Engineer: The target is a YbjN domain-containing protein from Bacteroidales, and the binder is an antibody Fv.

Target sequence: MRQEEIVNEIIKKCGNAEIIPSMGWHFMYNGRNFFYITGKDDGMIRFCIPHLVKADGYDVTQLSEAINDTNRSVKFIKVVKLDCGSVSLNYDHKTSPDETAADIVSHIITALDFASAYLLNKLKRK

Starting Fv: VH: QVQLVQSGAEVKKPGASVKVSCKASGYTFTKHYMNWVRQAPGQGLEWMGEILIDFNIKYYDEKFQGRVTMTRDTSISTAYMELSRLRSDDTAVYYCAREPERSGTTFDYWGQGTTVTVSS VL: DIQMTQSPSFLSASVGDRVTITCRASQSILKNLAWYQQKPEKAPKRLIYKASTLDSGVPSRFSGSGSGTEFTLTISSLQPEDFATYYCQQAYGNTYTFGQGTKLEIK

Modelled complex:
Amino acid sequence: MRQEEIVNEIIKKCGNAEIIPSMGWHFMYNGRNFFYITGKDDGMIRFCIPHLVKADGYDVTQLSEAINDTNRSVKFIKVVKLDCGSVSLNYDHKTSPDETAADIVSHIITALDFASAYLLNKLKRK
Amino acid sequence: QVQLVQSGAEVKKPGASVKVSCKASGYTFTKHYMNWVRQAPGQGLEWMGEILIDFNIKYYDEKFQGRVTMTRDTSISTAYMELSRLRSDDTAVYYCAREPERSGTTFDYWGQGTTVTVSS
Amino acid sequence: DIQMTQSPSFLSASVGDRVTITCRASQSILKNLAWYQQKPEKAPKRLIYKASTLDSGVPSRFSGSGSGTEFTLTISSLQPEDFATYYCQQAYGNTYTFGQGTKLEIK
Repeated sequence: MRQEEIVNEIIKKCGNAEIIPSMGWHFMYNGRNFFYITGKDDGMIRFCIPHLVKADGYDVTQLSEAINDTNRSVKFIKVVKLDCGSVSLNYDHKTSPDETAADIVSHIITALDFASAYLLNKLKRK
Repeated sequence: QVQLVQSGAEVKKPGASVKVSCKASGYTFTKHYMNWVRQAPGQGLEWMGEILIDFNIKYYDEKFQGRVTMTRDTSISTAYMELSRLRSDDTAVYYCAREPERSGTTFDYWGQGTTVTVSS
Repeated sequence: DIQMTQSPSFLSASVGDRVTITCRASQSILKNLAWYQQKPEKAPKRLIYKASTLDSGVPSRFSGSGSGTEFTLTISSLQPEDFATYYCQQAYGNTYTFGQGTKLEIK
């Protein structure tokens, strides 16, 4: 599956994509910042929502519980707190010879969008 | 040492746009947020938004959503803030301010400010 | 949004006095608060971050305390160069809010 095919499907669904040197392709969907992470061809593709929240701005226990609840409740997505203080969501997909970008890109974007909304709802104040 | 040097004063008419530049030196430009804050004459400080330089991720205060655009050019270590459809109450000093990569530490270095006057 | 309220809005004091300025948040911000000093026609200068951490090069007569919703900035022995406007700022979550400011004048 070629990078060009993936980017074309991003543009088809989201209407935008911009190359960011050293990282991959940035695009906006449903008011959020998404990235298609380019790297070595190892049969894997990664989409993410980086910097969804600034971890140091939240109570440690509240944040840890929300992250755990999201990881337990939402399929396919990893929610991680990075050393830089960012909370990011990742979708890693192992490609198959028979699948196309059209088969997977829209699902990945929709799953990440759902997971981000789920996490943000768990971080709401009462 | 860290310096943020902004473009010079601007006089604009209502309905126009203004683009303020902020040239950074003395640190790794791409490793930090750049924030924009304004101050109307005799008034307090008002946060407008931020840009995460490396990722080109922008976050605007709701008040400015739809009128503000924050950009950067990493080849010249320069951030930009553009405010469109100017009104007389946009008359203010506009500051760029560096936010360290770690959140919650706030704005450690500020530019000298750019005065924007909107008058008919 | 998180509202920040400073008190007093205006303060007159003499050189050598101990001065206290308070800042209240509309909800808990933990220790995610900064204090800035702004002199006329100058950019703000950060004095304190994370409620109580003194910035490099800031005189030790400045101190900050508090957590949650109530915070204080204290100047232990006021100097002539401390005539300025002081702002608190919350840094919780993804947005920032400044207090309305406290103008400190020397008697």

Where is the site?

Analyst: It spans strands, loops and a short helix. The heavy chain (HC) covers target Met23, Asn33, Phe35, Pro50 and His51, the light chain (LC) lies against target Gly57, Tyr58 and Asp59, and both reach target Lys54. Numbering is sequential along each chain, with no antibody scheme. All structures here are modelled, and every effect on binding is computed from them rather than measured.

Engineer: Call the best design so far the template. HC Ser103, in CDR-H3, rests against target Lys54. What does S103D do?

Analyst: It is predicted to impair binding. The mutant has no reliable pose, but the added carboxylate may be repelled by nearby target Asp56.

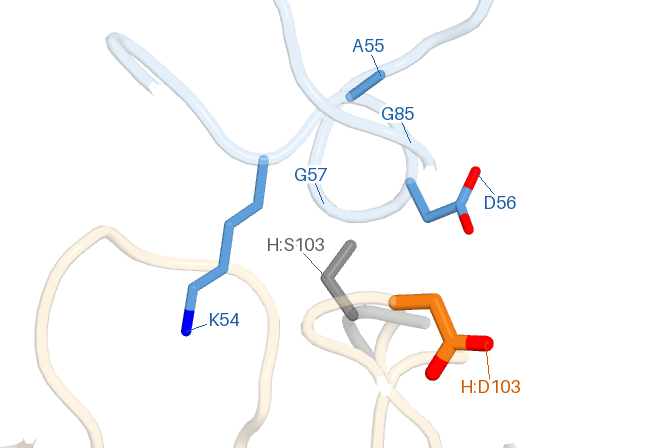
HC S103D overlaid on the template pose near target Lys54 and Asp56, with the old side chain gray, the new one orange and target residues blue. Here and below, any dashes link polar atoms that lie close in one sampled model; some don't hold up in repeat predictions, and the text doesn't count them.

Engineer: LC Gly93, in CDR-L3, grazes target Gly57 and Tyr58. What about G93S?

Analyst: That mutation is predicted to be damaging. Its placement is uncertain; this turn may need glycine's flexibility or small size.

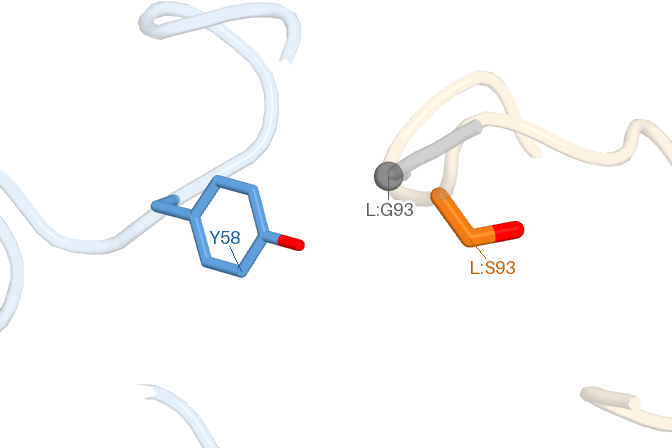
LC G93S overlaid on the template pose beside target Tyr58.

Engineer: Its neighbour LC Tyr92 lies against target Gly57, Tyr58 and Arg125. How does Y92I fare?

Analyst: Predicted binding is impaired, and no dependable pose emerges. Branched isoleucine probably cannot reproduce tyrosine's flat, polar-tipped surface.

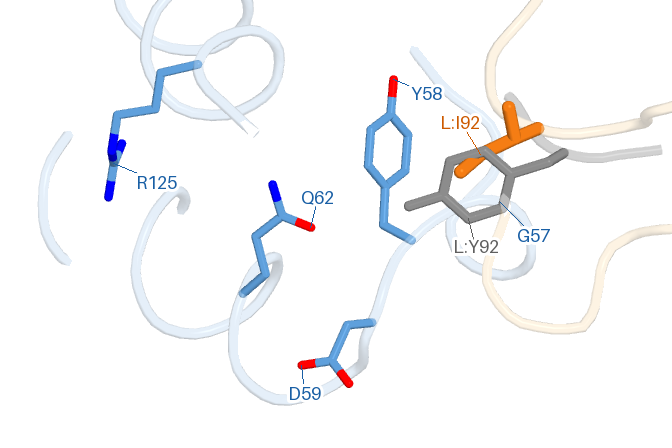
LC Y92I with target Gly57, Tyr58 and Arg125.

Engineer: Suppose LC Y92L comes with HC Y33E, replacing a CDR-H1 ring that leans on target Lys54.

Analyst: The pair is predicted to impair binding. Glutamate could in principle pair with lysine, but no trustworthy pose supports that. Losing either ring may be responsible.

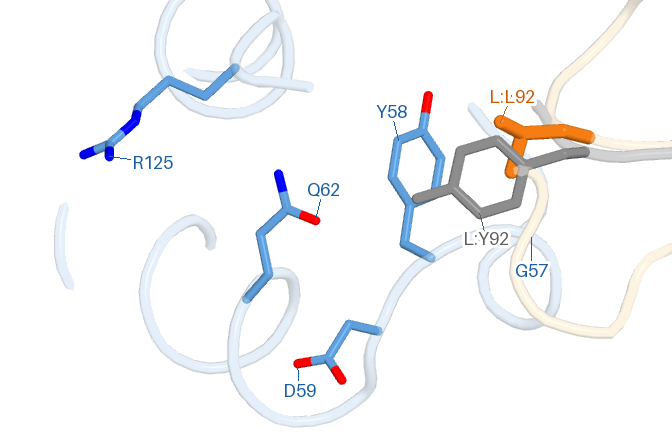
LC Y92L with target Gly57, Tyr58 and Arg125.

Engineer: And HC Y33K alone, at that same contact with target Lys54?

Analyst: It too is predicted to be damaging, so the start remains the template. The geometry is unresolved. Lysine removes the ring and may also repel the target's lysine.

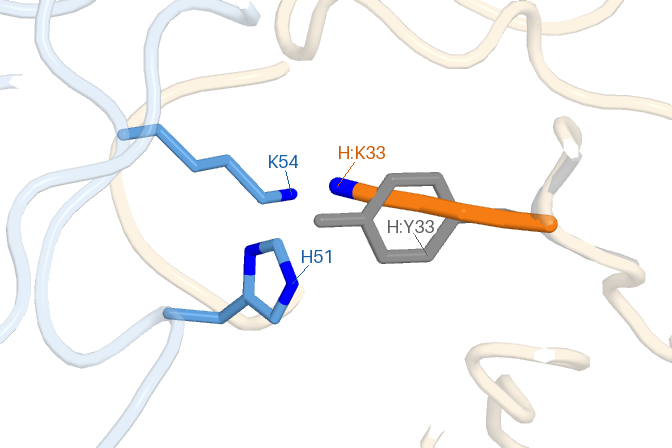
HC Y33K with target His51 and Lys54.

Engineer: LC Ser28, in CDR-L1, brushes target Arg125, while LC Ala91, in CDR-L3, has no consistent contact. What about S28Q with A91G?

Analyst: Together they are predicted to improve binding, and this mutant becomes the template. LC Gln28 has no stable partner, LC Gly91 lightly touches target Gly57, and HC Ser103 stops packing against target Lys54. Dropping a methyl group might let CDR-L3 settle differently, but neither mutation can be credited separately.

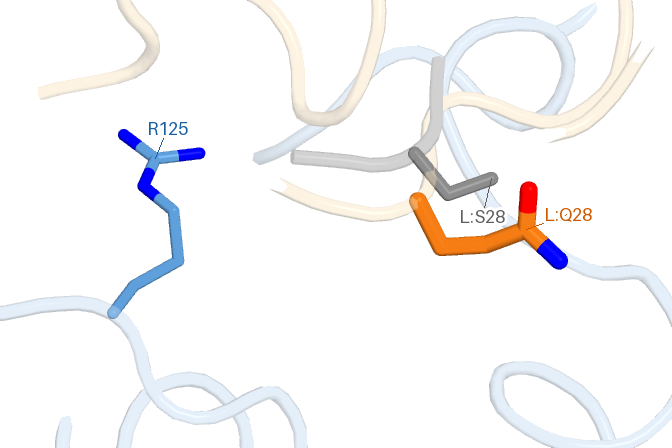
LC S28Q with target Arg125.

Engineer: LC Tyr96, in CDR-L3, hydrogen-bonds to target Lys54. What happens with Y96T?

Analyst: It is predicted to be tolerated, with binding about unchanged, and the template keeps tyrosine. Threonine makes no lasting contact, but HC Thr105 gains a hydrogen bond to target Lys54, and LC Tyr92 gains packing with target Arg125. These may offset the loss.

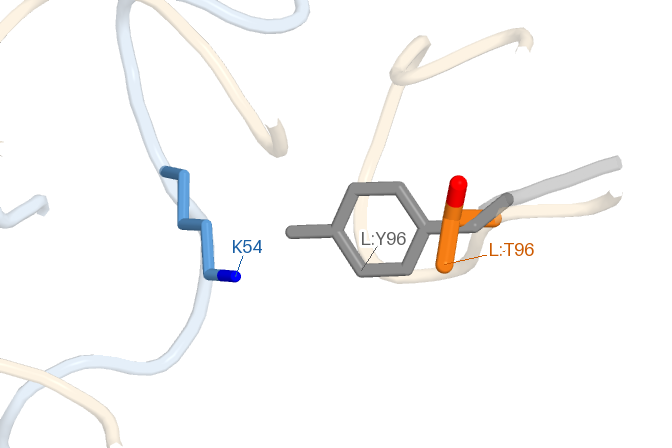
LC Y96T with target Lys54.

Engineer: In this template, LC Asn94 of CDR-L3 skims target Val53, Lys54 and Arg125. What does N94L do?

Analyst: It is predicted to impair binding severely, leaving no credible pose. Such light contacts don't explain so large an effect. However, this asparagine bonds to the backbone of target Leu52 in the starting design, so leucine may be facing polar backbone groups it cannot satisfy.

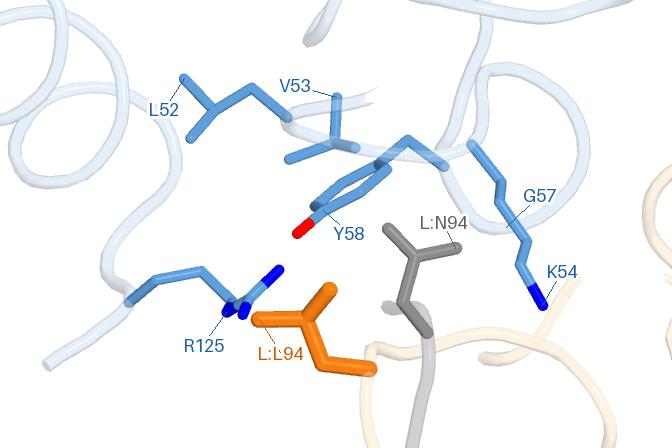
LC N94L overlaid on the template pose near target Leu52, Val53, Lys54 and Arg125.

Engineer: HC Tyr33 now hydrogen-bonds to target His51 besides touching Lys54, and LC Tyr92 covers target Gly57 and Tyr58. What about HC Y33F with LC Y92F?

Analyst: The combination is predicted to be highly damaging, and its pose is uncertain. Both rings survive, which suggests that at least one hydroxyl matters. The bond to target His51 is a candidate, though the pair cannot establish that.

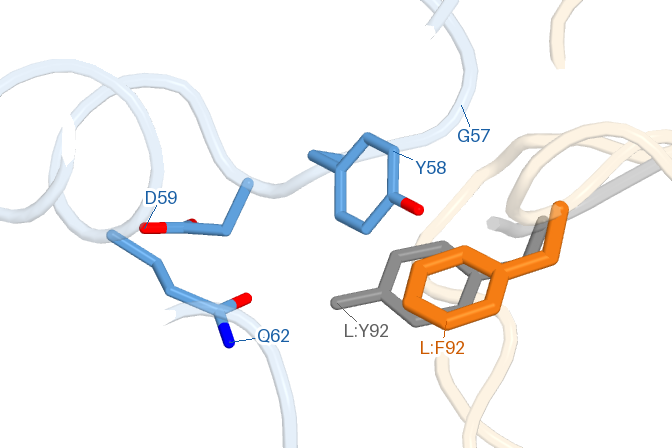
LC Y92F with target Gly57, Tyr58 and Gln62.

Engineer: HC Glu99, in CDR-H3, forms a salt bridge with target Lys54. How does E99L compare?

Analyst: It is predicted to be advantageous and joins the template. Leucine only brushes target Lys54, but HC Ser103 gains a hydrogen bond to the backbone of target Cys84 and packing against Gly85, while HC Thr105 meets target Asp56. Burying a charge costs its hydration, and HC Glu50 already offers the lysine a partner. The second carboxylate may therefore be dispensable, with the loop fitting better without it.

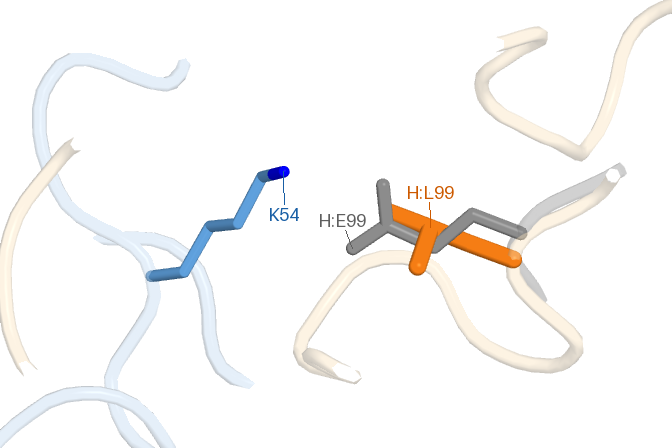
HC E99L with target Lys54.

Engineer: HC Tyr59, in CDR-H2, bonds to the backbone of target His51, and HC Gly104, in CDR-H3, grazes target Lys54 and Asp56. What of Y59F plus G104P?

Analyst: This mutant is predicted to impair binding and is set aside. Phenylalanine loses the bond and only skims target Asn33, His51 and Leu52. Proline presses against target Lys54 and Asp56, and LC Asn94 gains contacts with target Val53 and Lys54, but HC Arg102 and Ser103 lose theirs with target Cys84 and Gly85. Either the missing hydroxyl or a stiffened CDR-H3 could outweigh the gains.

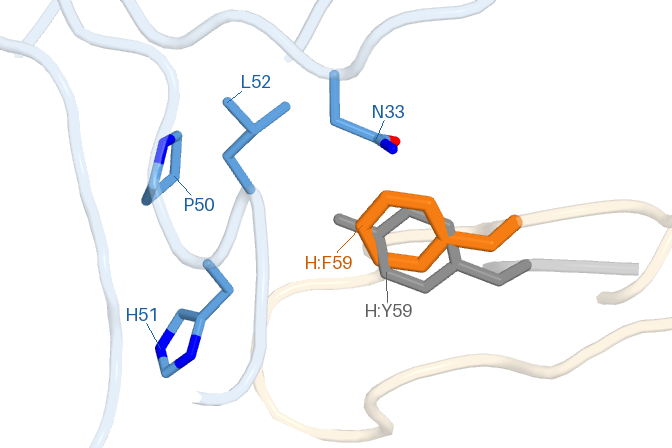
HC Y59F with target Asn33, His51 and Leu52.

Engineer: LC Gly91 just reaches target Gly57. What does G91T do?

Analyst: Binding is predicted to be greatly impaired. The pose shifts, threonine ends up grazing target Asn33, and CDR-H3 loses its contacts with target Cys84 and Gly85. A branched side chain probably does not fit the template's arrangement, so glycine stays.

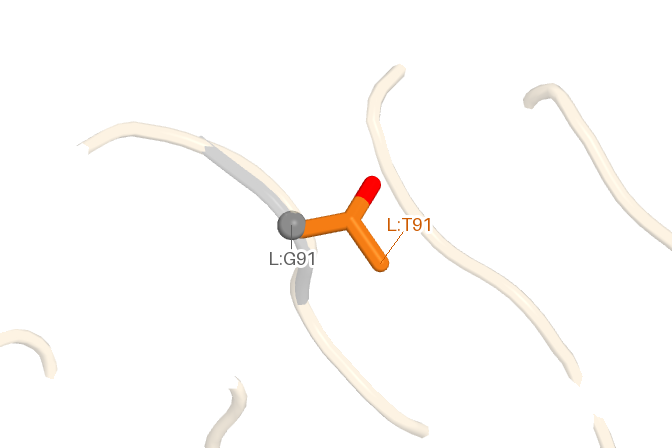
LC G91T, with the template overlaid on the mutant's pose.

Engineer: HC Glu101, in CDR-H3, sits close to target Asp56, another negative charge. And E101Y?

Analyst: It is predicted to be very damaging, with no reliable placement. The target contacts don't account for this. Glutamate might support the loop's shape, or tyrosine might be too bulky.

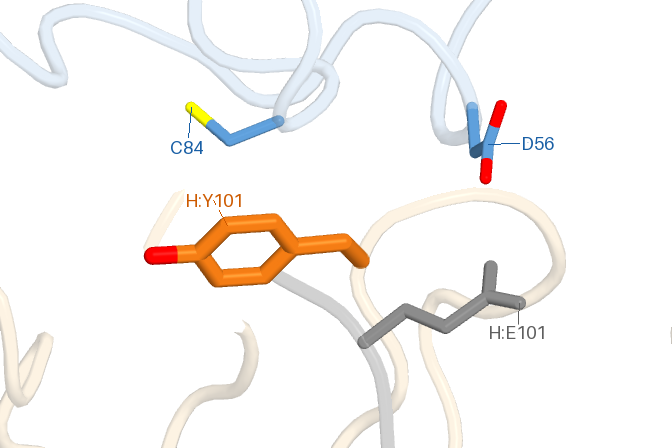
HC E101Y with target Asp56 and Cys84.

Engineer: LC Asn32, in CDR-L1, hydrogen-bonds to the backbone of target Asp56. What about N32F?

Analyst: The mutation is predicted to impair binding and is not kept. Phenylalanine lies against target Gly57 and Tyr58, and LC Asn94 gains a bond to the backbone of target Lys54. Those additions apparently do not repay the loss of a well-placed polar contact.

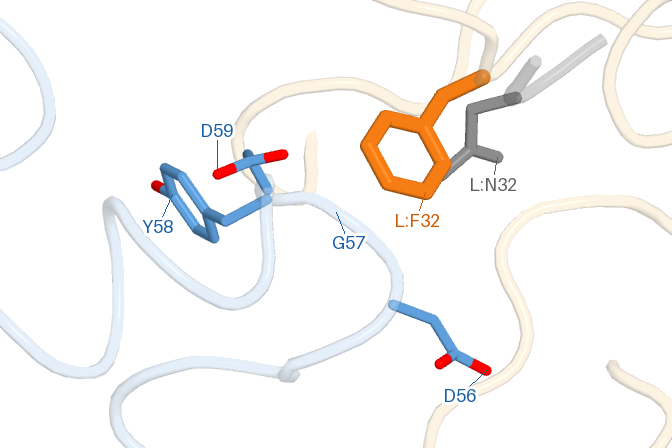
LC N32F with target Asp56, Gly57 and Tyr58.

Engineer: In the same loop, LC Leu30 rests on target Asp59. How does L30S fare?

Analyst: It is predicted to improve binding, making this mutant the template. Serine touches target Asp59 only lightly, and LC Asn94 gains a hydrogen bond to the backbone of target Lys54. A small polar residue may leave the aspartate better hydrated than leucine does.

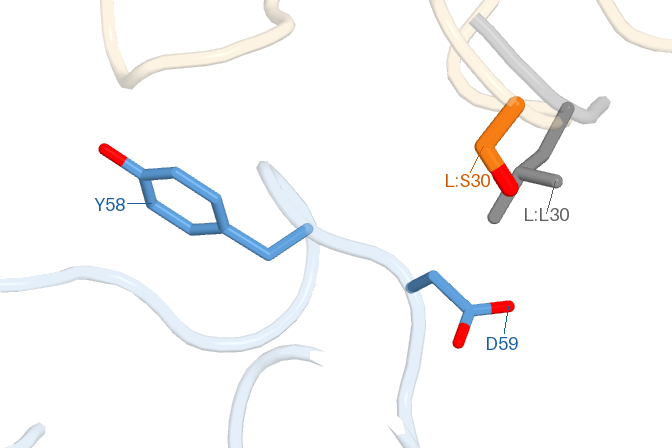
LC L30S with target Tyr58 and Asp59.

Engineer: LC Asn32 still bonds to the backbone of target Asp56, and LC Tyr96 to target Lys54. What happens with N32Y and Y96W together?

Analyst: They are predicted to be strongly damaging, so the template stands. No convincing pose emerges. The N32F result suggests that a ring suits LC position 32 poorly, though the larger tryptophan may contribute too.

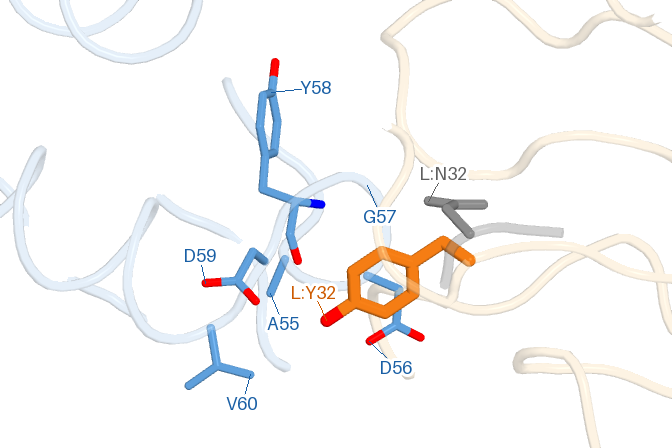
LC N32Y overlaid on the template pose near target Asp56, Gly57, Tyr58 and Asp59.

Engineer: Which design is best overall?

Analyst: The one carrying HC E99L with LC S28Q, L30S and A91G. It is predicted to improve binding greatly over the start, and its interface is modelled with confidence.

Its sequence: VH: QVQLVQSGAEVKKPGASVKVSCKASGYTFTKHYMNWVRQAPGQGLEWMGEILIDFNIKYYDEKFQGRVTMTRDTSISTAYMELSRLRSDDTAVYYCARLPERSGTTFDYWGQGTTVTVSS VL: DIQMTQSPSFLSASVGDRVTITCRASQQISKNLAWYQQKPEKAPKRLIYKASTLDSGVPSRFSGSGSGTEFTLTISSLQPEDFATYYCQQGYGNTYTFGQGTKLEIK

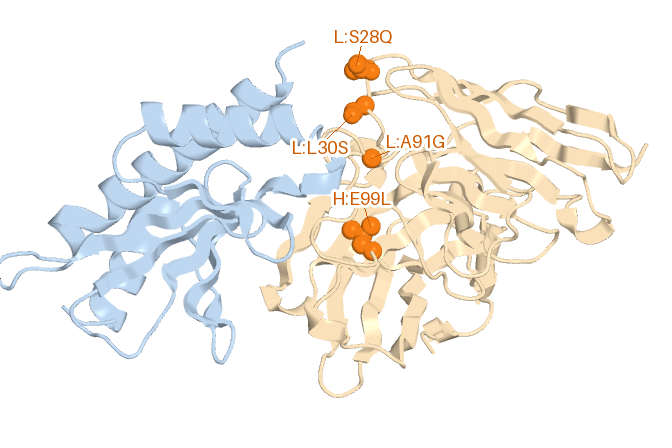
The final complex, with the target pale blue, the binder pale orange and side chains that differ from the start as orange spheres.

Engineer: So what does this target want from a binder?

Analyst: The predictions favor enclosing target Lys54 with a salt bridge from HC Glu50 and packing from HC Tyr33, Leu99 and Thr105. LC Tyr96 adds a hydrogen bond, though threonine is tolerated there. Hydrophobic HC Leu52, Phe55 and Ile57 cover the patch around target Phe35 and His51, but no mutant probes them.

They also favor small polar side chains that reach the target's backbone: LC Asn32 to Asp56, LC Asn94 to Lys54, and HC Ser103 to Cys84. HC Arg102 bonds to target His51, LC Lys50 pairs with target Asp56, and LC Tyr92 covers target Gly57 and Tyr58 while bonding to Gln62. Glycine is preferred at LC positions 91 and 93, and serine over leucine at LC position 30.

They disfavor a ring at LC position 32 or HC position 101, leucine at LC position 94, a charge at HC position 33, aspartate at HC position 103, and replacing LC Tyr92.